Nanobody design against a phage protein from Eubacteriales

The surface this nanobody covers is a short helix and the loops around it, with an exposed phenylalanine set among several positively charged side chains. The target is a phage protein from Eubacteriales, possibly a single domain of it. All structures and binding changes here are a computational model's predictions, and none comes from an experiment.

Target sequence: MADNCIVCGKSLSISQYSGDGKYKSCPSCSQNNGKEHVYYEYPEHFGTTQKRASAKRPEGPQSHCESCRFDRGTYPKETLCREINK

Starting nanobody: QVQLQESGGGLVQTGGSLRLSCKASGRSLSDFDMAWSRQAPGKQREFVASIYAEGGYTYYSGSVKGRFTVSRDNAKETVYLQMNDLKPEDSAVYYCAALGEEEEGGIISPTRYWGRGTQVTVSS

Backbone model:
């Protein structure tokens, strides 16, 4: 099992949203951190797909950030779970 | 599940142009966001360009922006990379990728399906 975030207690392998909805965690970046979720501004750094559209999230957000999905090699400013959930 | 085959590489002079093609089979190209990456000898693979399945939105690395254009033709199951104003530092093996995902035990993992690559060599 992937380790749970030491800040919020939830799995690093599963995306989380900040309470204000302005940030979303990337599972791969969080697993690479290994201790806590890594967030990026949402929706700015995530793509969408109709395959993931739901009543709660009709835009269909991708689970992983664009930098991971496209292997871009550069990442936007990260925000750690301790900053989100303080 | 999807097979990708690149073509169109070759030897070209500085300032020249090439058009790469990436033909998809096994699955419909329309199901995938697509990307081009490249790898020069002794260097890590680097992102070049991407094109979304929905909306056709494109994104380029800073090193190629303004010189390269990615496009897709879903009817031909092909993605293209038009490379203009080529420079020696553009020499690399170019790979196309189809971007998918796998789900196992509630965990979503991105998956990339890679082609075999096509060599581009830009001479001085």
């Amino acid at each position: 099992m992937a380790d749970n975030c030491i800040v919020c207690g939830k799995s690093l392998s599963i995306s989380q949203y900040s309470g204000d909805g302005k940030y979303k965690s990337c599972p791969s970046c969080s697993q690479n951190n290994g201790k806590e979720h890594v967030y990026y501004e949402y929706p700015e750094h995530f793509g969408t797909t109709q395959k993931r559209a739901s009543a709660k999230r009709p835009e269909g957000p991708q689970s992983h950030c664009e930098s991971c999905r496209f292997d871009r090699g550069t990442y936007p400013k990260e925000t750690l779970c301790r900053e989100i959930n303080k | 599940q999807v097979q990708l085959q690149e073509s169109g590489g070759g030897l070209v002079q500085t300032g020249g142009s090439l058009r790469l093609s990436c033909k998809a089979s096994g699955r419909s190209l329309s199901d995938f966001d697509m990307a081009w990456s490249r790898q020069a000898p002794g260097k890590q693979r680097e992102f070049v360009a991407s094109i979304y399945a929905e909306g056709g939105y494109t994104y380029y690395s800073g090193s190629v922006k303004g010189r390269f254009t990615v496009s897709r033709d879903n009817a031909k199951e092909t993605v293209y990379l038009q490379m203009n104003d080529l420079k020696p530092e553009d020499s690399a093996v170019y790979y196309c990728a189809a971007l998918g995902e796998e789900e196992e035990g509630g965990i979503i993992s991105p998956t990339r399906y890679w082609g075999r690559g096509t060599q581009v060599t830009v001479s001085s």

Residues are numbered sequentially along each chain, without an antibody numbering scheme. At the start, the binder's Asp33, Phe47, Ser50, Tyr52 and Leu99 surround the target's Phe70. Binder Asp33 and Glu101 form salt bridges with target Arg69 and Arg52, respectively. Each trial alters the parent sequence, meaning the best design so far, and is compared with it.

The first trial puts isoleucine in place of Leu99 in CDR3, and the variant's predicted binding outperforms the parent sequence. Leucine rests against the target's Phe70, whereas isoleucine touches both Phe70 and Arg69. Moving the branch closer to the backbone probably suits the space between these two side chains. Ile99 is carried forward.

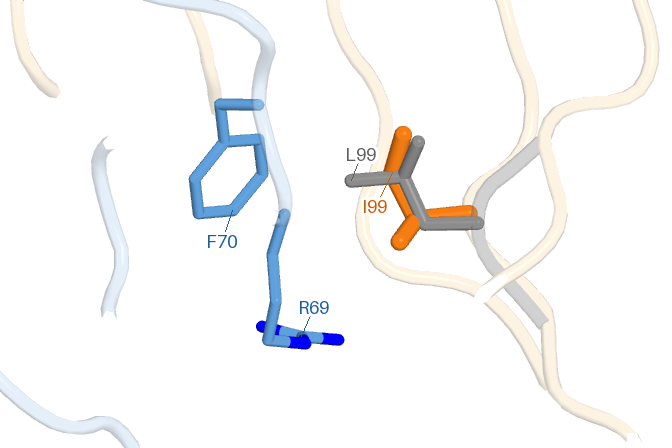
Isoleucine in place of Leu99 beside target Arg69 and Phe70, with the old side chain gray, the new one orange and target residues blue. In every panel, a dashed line is a polar contact in that particular model; the text goes by what most predictions agree on, which may be fewer bonds.

Histidine in place of Glu54 in CDR2, with leucine in place of Pro110 and glutamine in place of Arg112 in CDR3, is predicted to render the binder far less potent at binding. His54 loses glutamate's hydrogen bonds to target Thr49 and the Gln50 backbone. Leu110 reaches beyond target His64 to Cys68 and Arg69. Gln112 keeps the hydrogen bonds to the Cys68 and Arg69 backbone but leaves Asp71. The lost contacts may outweigh the new ones, though no single change can be blamed. The set is dropped.

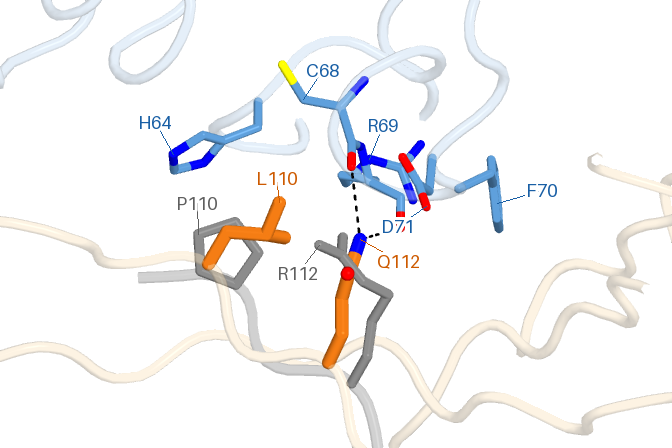
Glutamine in place of Arg112 and leucine in place of Pro110, with target His64 and Cys68 through Asp71.

The variant with glutamate in place of Asp31 in CDR1, glutamine in place of Ile107 in CDR3 and tyrosine in place of Arg112 is predicted to bind far worse. The model finds no reliable way to seat it. In the parent sequence, Asp31 and Ile107 only graze target Lys51 and Ser13, while Arg112 hydrogen-bonds to the target backbone. That makes position 112 the likeliest source of the loss, without proving it. None is kept.

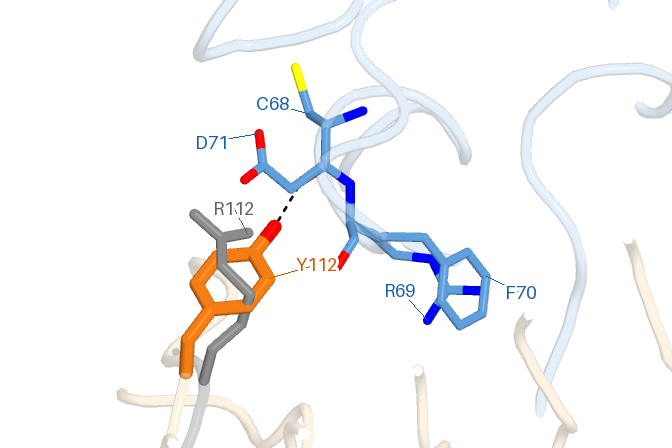
Tyrosine in place of Arg112, with target Cys68, Arg69, Phe70 and Asp71.

Substituting arginine in place of Asp33 in CDR1, with threonine in place of Glu54 and aspartate in place of Tyr59 in CDR2, sharply reduces predicted affinity. No trustworthy complex emerges. Arg33 puts a positive charge where aspartate paired with target Arg69, so repulsion is plausible. However, Glu54's hydrogen bonds and the Tyr59 ring against target Arg72 are removed too. The parent sequence stands.

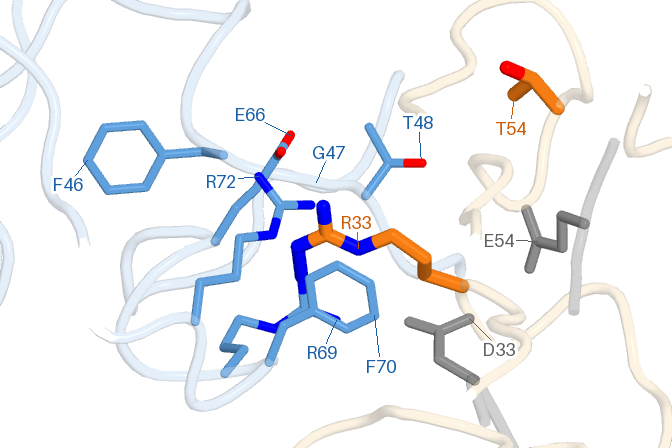
Arginine in place of Asp33 and threonine in place of Glu54, with target residues including Gly47, Glu66, Arg69 and Phe70.

With aspartate in place of Glu54, valine in place of Ile108 in CDR3 and isoleucine in place of Pro110, computed affinity holds steady. The shorter Asp54 no longer reaches target Thr49 or Gln50. Val108 keeps target Ser63 but trades Arg52 for His64, and Ile110 spreads from His64 onto Cys68 and Arg69. Binder Ile107 also settles against target Ser13. Gains and losses may cancel, and the set is not adopted.

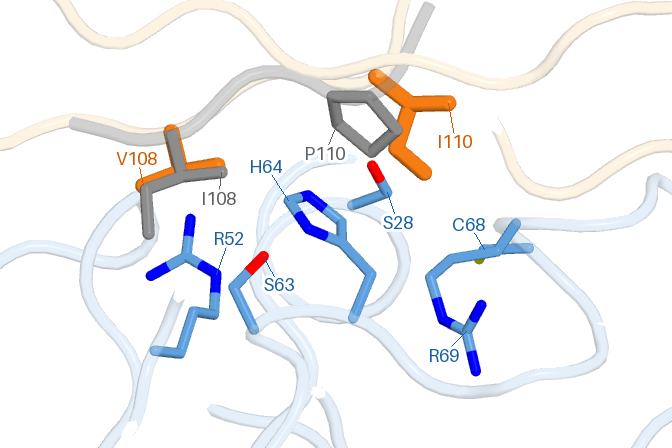
Valine in place of Ile108 and isoleucine in place of Pro110, with target residues including Arg52, Ser63, His64 and Arg69.

Introducing isoleucine in place of Pro110 alone is expected to raise binding. Proline touches only target His64, and isoleucine adds Arg69. Elsewhere in CDR3, Glu101 gains a salt bridge with Arg69, Ile107 meets target Ser13 and Ile108 meets His64. The benefit probably combines wider packing with a better-seated loop, which suggests that the companion changes masked it in the previous trial. Ile110 joins the parent sequence.

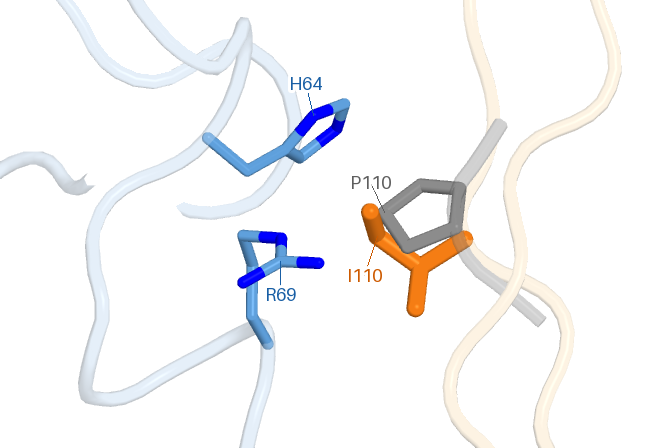
Isoleucine in place of Pro110, with target His64 and Arg69.

Predicted binding with proline in place of Asp31, phenylalanine in place of Tyr59 and glycine in place of Arg112 badly underperforms the parent sequence. The binder's placement becomes uncertain. Proline could distort the backbone that hydrogen-bonds to target Lys51, and glycine has no side chain to offer Cys68 and Arg69. Phenylalanine retains a ring that could lie on target Arg72, but its own effect is hidden. All are discarded.

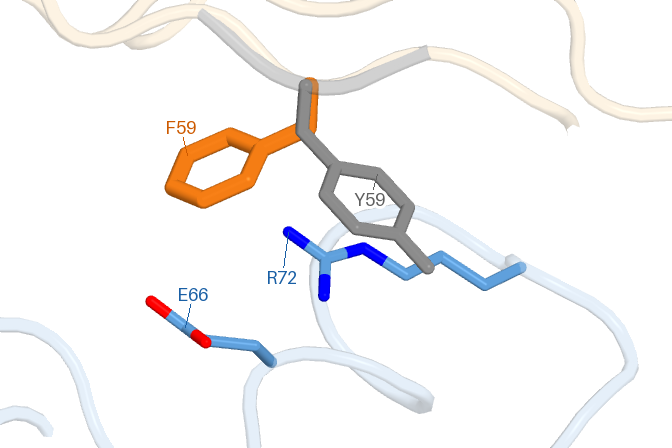
Phenylalanine in place of Tyr59 near target Glu66 and Arg72, with the variant laid onto the earlier design's pose.

Valine in place of Ile108, on its own, is predicted to leave the binder about equally potent at binding. The smaller side chain stays on target Ser63 and His64 and lets go of Arg52. Isoleucine's extra carbon apparently contributes little. The parent sequence keeps Ile108.

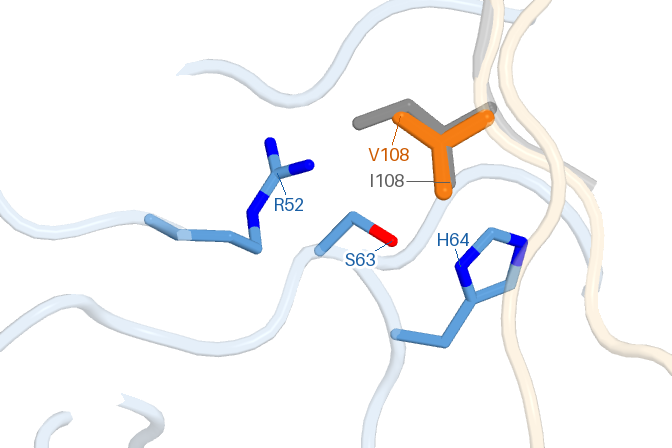
Valine in place of Ile108, with target Arg52, Ser63 and His64.

The variant with threonine in place of Ile107 binds worse in the model. Isoleucine lies against target Ser13, which the smaller, more polar threonine only brushes. The salt bridge from binder Glu101 to target Arg69 also disappears. A larger nonpolar side chain here may help hold CDR3 in position, and Ile107 stays.

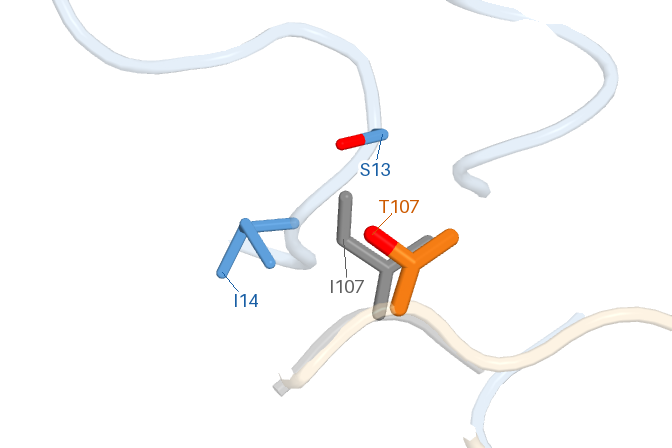
Threonine in place of Ile107, with target Ser13 and Ile14.

Proline in place of Ser28 in CDR1 is neutral with respect to predicted affinity. Neither residue makes lasting contact with the target, which probably explains the tolerance. Binder Ile108 slips off target His64 at no evident cost. The change is not retained.

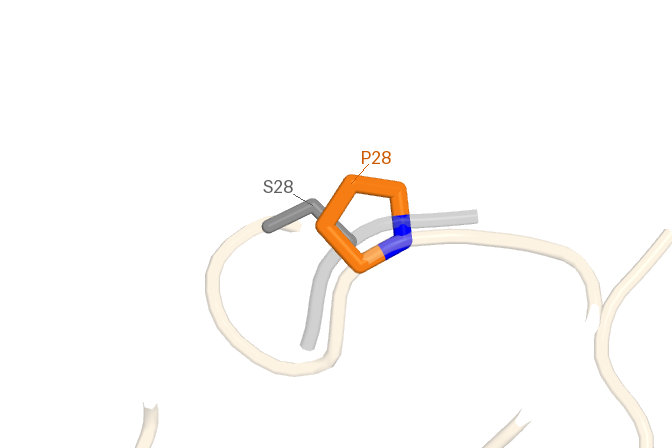
Proline in place of Ser28, with no target residue near enough to be drawn.

With lysine in place of Tyr52 in CDR2, modelled affinity stays about level. Tyrosine lies against target Gly47 and Phe70 and hydrogen-bonds to Glu66. Lysine gives up that packing but forms a salt bridge with Glu66, which may compensate. Binder Ile108 again loses target His64. Tyr52 remains.

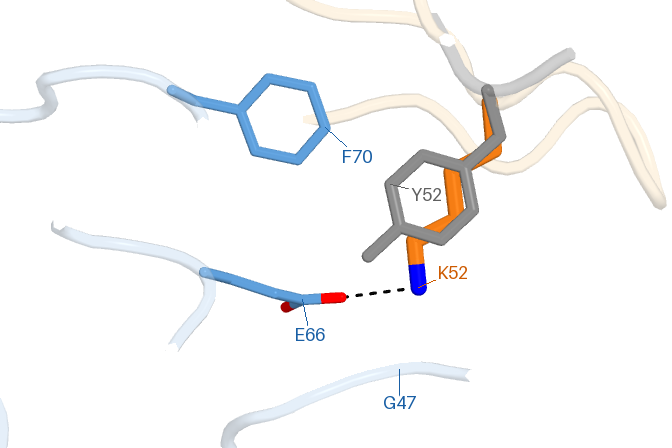
Lysine in place of Tyr52, with target Gly47, Glu66 and Phe70.

Introducing asparagine in place of Asp31, glutamate in place of Tyr59 and valine in place of Ile108 is expected to lower binding. Asn31 keeps the backbone hydrogen bond to target Lys51, Glu59 still lies on Arg72, and Val108 touches Arg52, Ser63 and His64. The contacts therefore do not explain the decline. Since Val108 alone is neutral, suspicion falls on the lost charge at 31 or the lost ring at 59. The set is dropped.

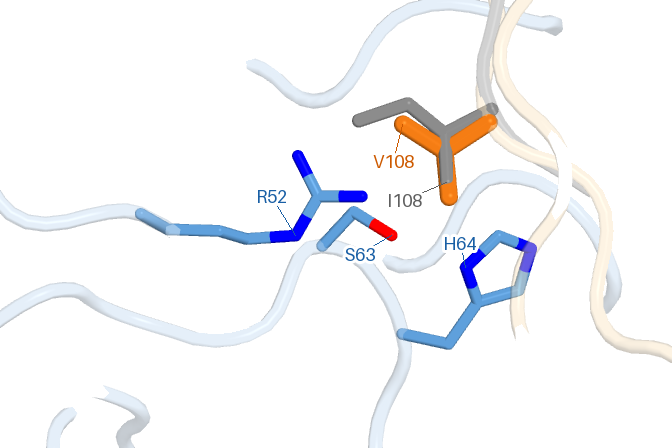
Valine in place of Ile108, shown from the combined variant with target Arg52, Ser63 and His64.

In predicted binding, the variant with phenylalanine in place of Ile99 falls far short of the parent sequence. The ring still touches target Arg69 and Phe70, but the bonds around it shift. Arg69 gains a hydrogen bond from binder Tyr52 while losing its salt bridge with Glu101 and its backbone hydrogen bond with Arg112. A space that accepts leucine and favors isoleucine seems too tight for an aromatic ring. Ile99 is retained.

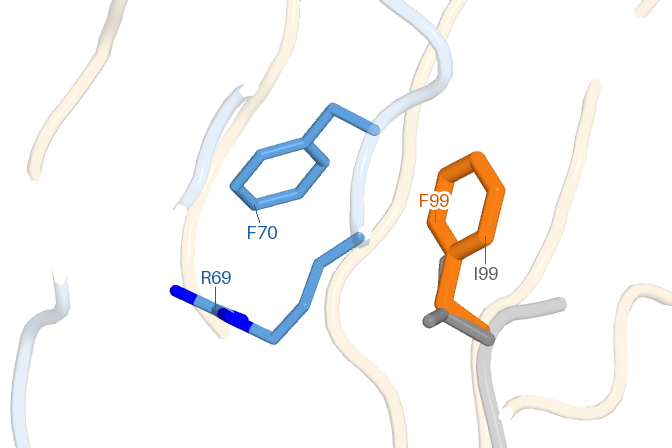
Phenylalanine in place of Ile99, with target Arg69 and Phe70.

Threonine in place of Ser50 in CDR2 may render the binder less potent at binding, according to the model. Both residues touch target Phe70, and the only contact lost is between binder Ile108 and target His64, which also vanishes in neutral trials. The added methyl group may crowd Phe70, though the contacts do not show this. Ser50 stays.

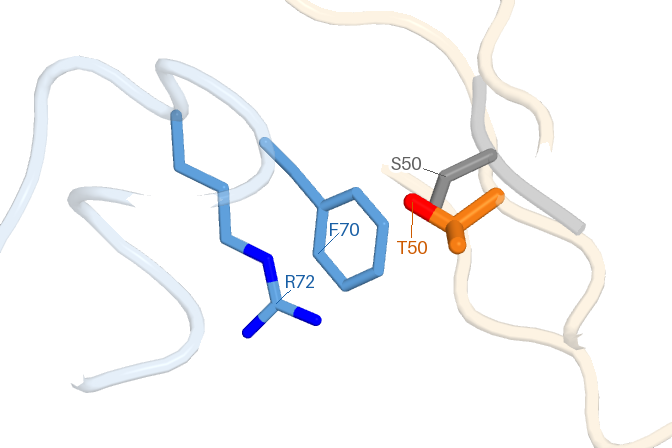
Threonine in place of Ser50, with target Phe70 and Arg72.

The variant with methionine in place of Tyr52, threonine in place of Gly106 in CDR3 and aspartate in place of Arg112 is computed to bind far worse. It has no dependable bound arrangement. Methionine cannot match tyrosine's hydrogen bond to target Glu66, and threonine adds bulk where glycine skims target Ile14. Aspartate cannot donate arginine's hydrogen bonds and brings negative charge near target Asp71. Any of these could contribute, and none is kept.

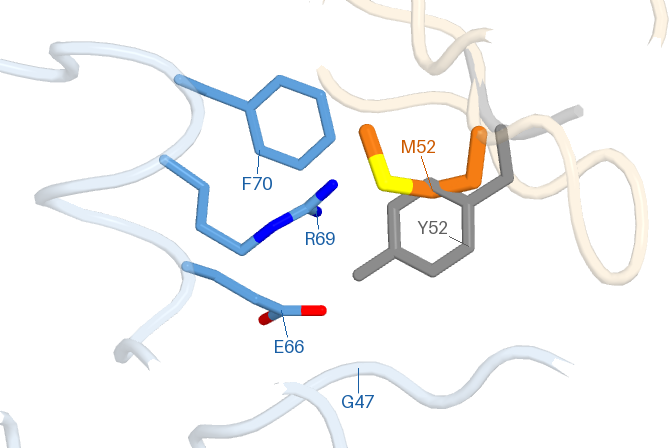
Methionine in place of Tyr52 near target Gly47, Glu66, Arg69 and Phe70, with the variant laid onto the earlier design's pose.

Substituting aspartate in place of Glu54, isoleucine in place of Gly100 in CDR3 and valine in place of Ile108 enhances predicted affinity. Asp54 loses target Thr49 and Gln50, Ile100 only grazes Lys51, and Val108 keeps Arg52 and Ser63 without His64. The gains lie elsewhere: binder Asp33 hydrogen-bonds to target Gln62, and binder Glu101 meets Gln62 and hydrogen-bonds to the Ser63 backbone. Glu101's salt bridge with Arg69 and Ile107's contact with target Ser13 are lost. Ile100 might reshape CDR3, but it is never tried alone, so the credit belongs to the combination. All three are carried forward.

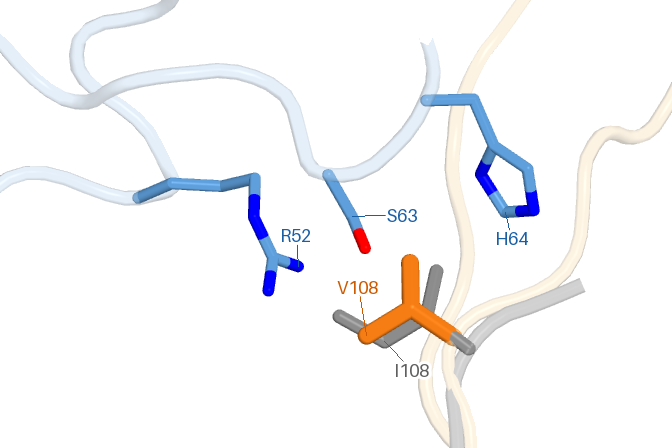
Valine in place of Ile108, with target Arg52, Ser63 and His64.

This variant is the best design overall, differing from the start by Asp54, Ile99, Ile100, Val108 and Ile110. Its predicted binding is far better than the starting nanobody's, and the model is moderately confident in its interface.

Final nanobody: QVQLQESGGGLVQTGGSLRLSCKASGRSLSDFDMAWSRQAPGKQREFVASIYADGGYTYYSGSVKGRFTVSRDNAKETVYLQMNDLKPEDSAVYYCAAIIEEEEGGIVSITRYWGRGTQVTVSS

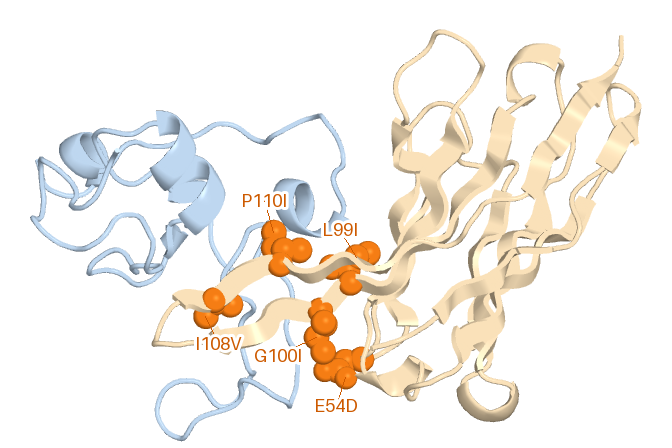
The whole final complex, with the target pale blue, the binder pale orange and the side chains that differ from the start as orange spheres.

The predictions favor a binder that fits closely around the target's Arg69 and Phe70. Isoleucine at binder positions 99 and 110 has the clearest support, each improving predicted binding by itself. Phe47, a small serine at 50 and Tyr52 complete the surroundings of Phe70, although lysine at 52 does about as well, apparently by pairing with target Glu66. Tyr59 covers target Arg72. Position 108 accepts isoleucine or valine, and 107 prefers isoleucine to threonine.

Around this core, the favored design sets acidic side chains against the target's positive charges: Asp31 with Lys51, Asp33 with Arg69 and Glu101 with Arg52. Binder Arg112 hydrogen-bonds to the backbone of target Cys68 and Arg69 and seems worth keeping, since every variant replacing it fares far worse, though always with other changes present. The predictions argue against an aromatic ring at 99, threonine at 50 or 107 and, less certainly, a positive charge at 33.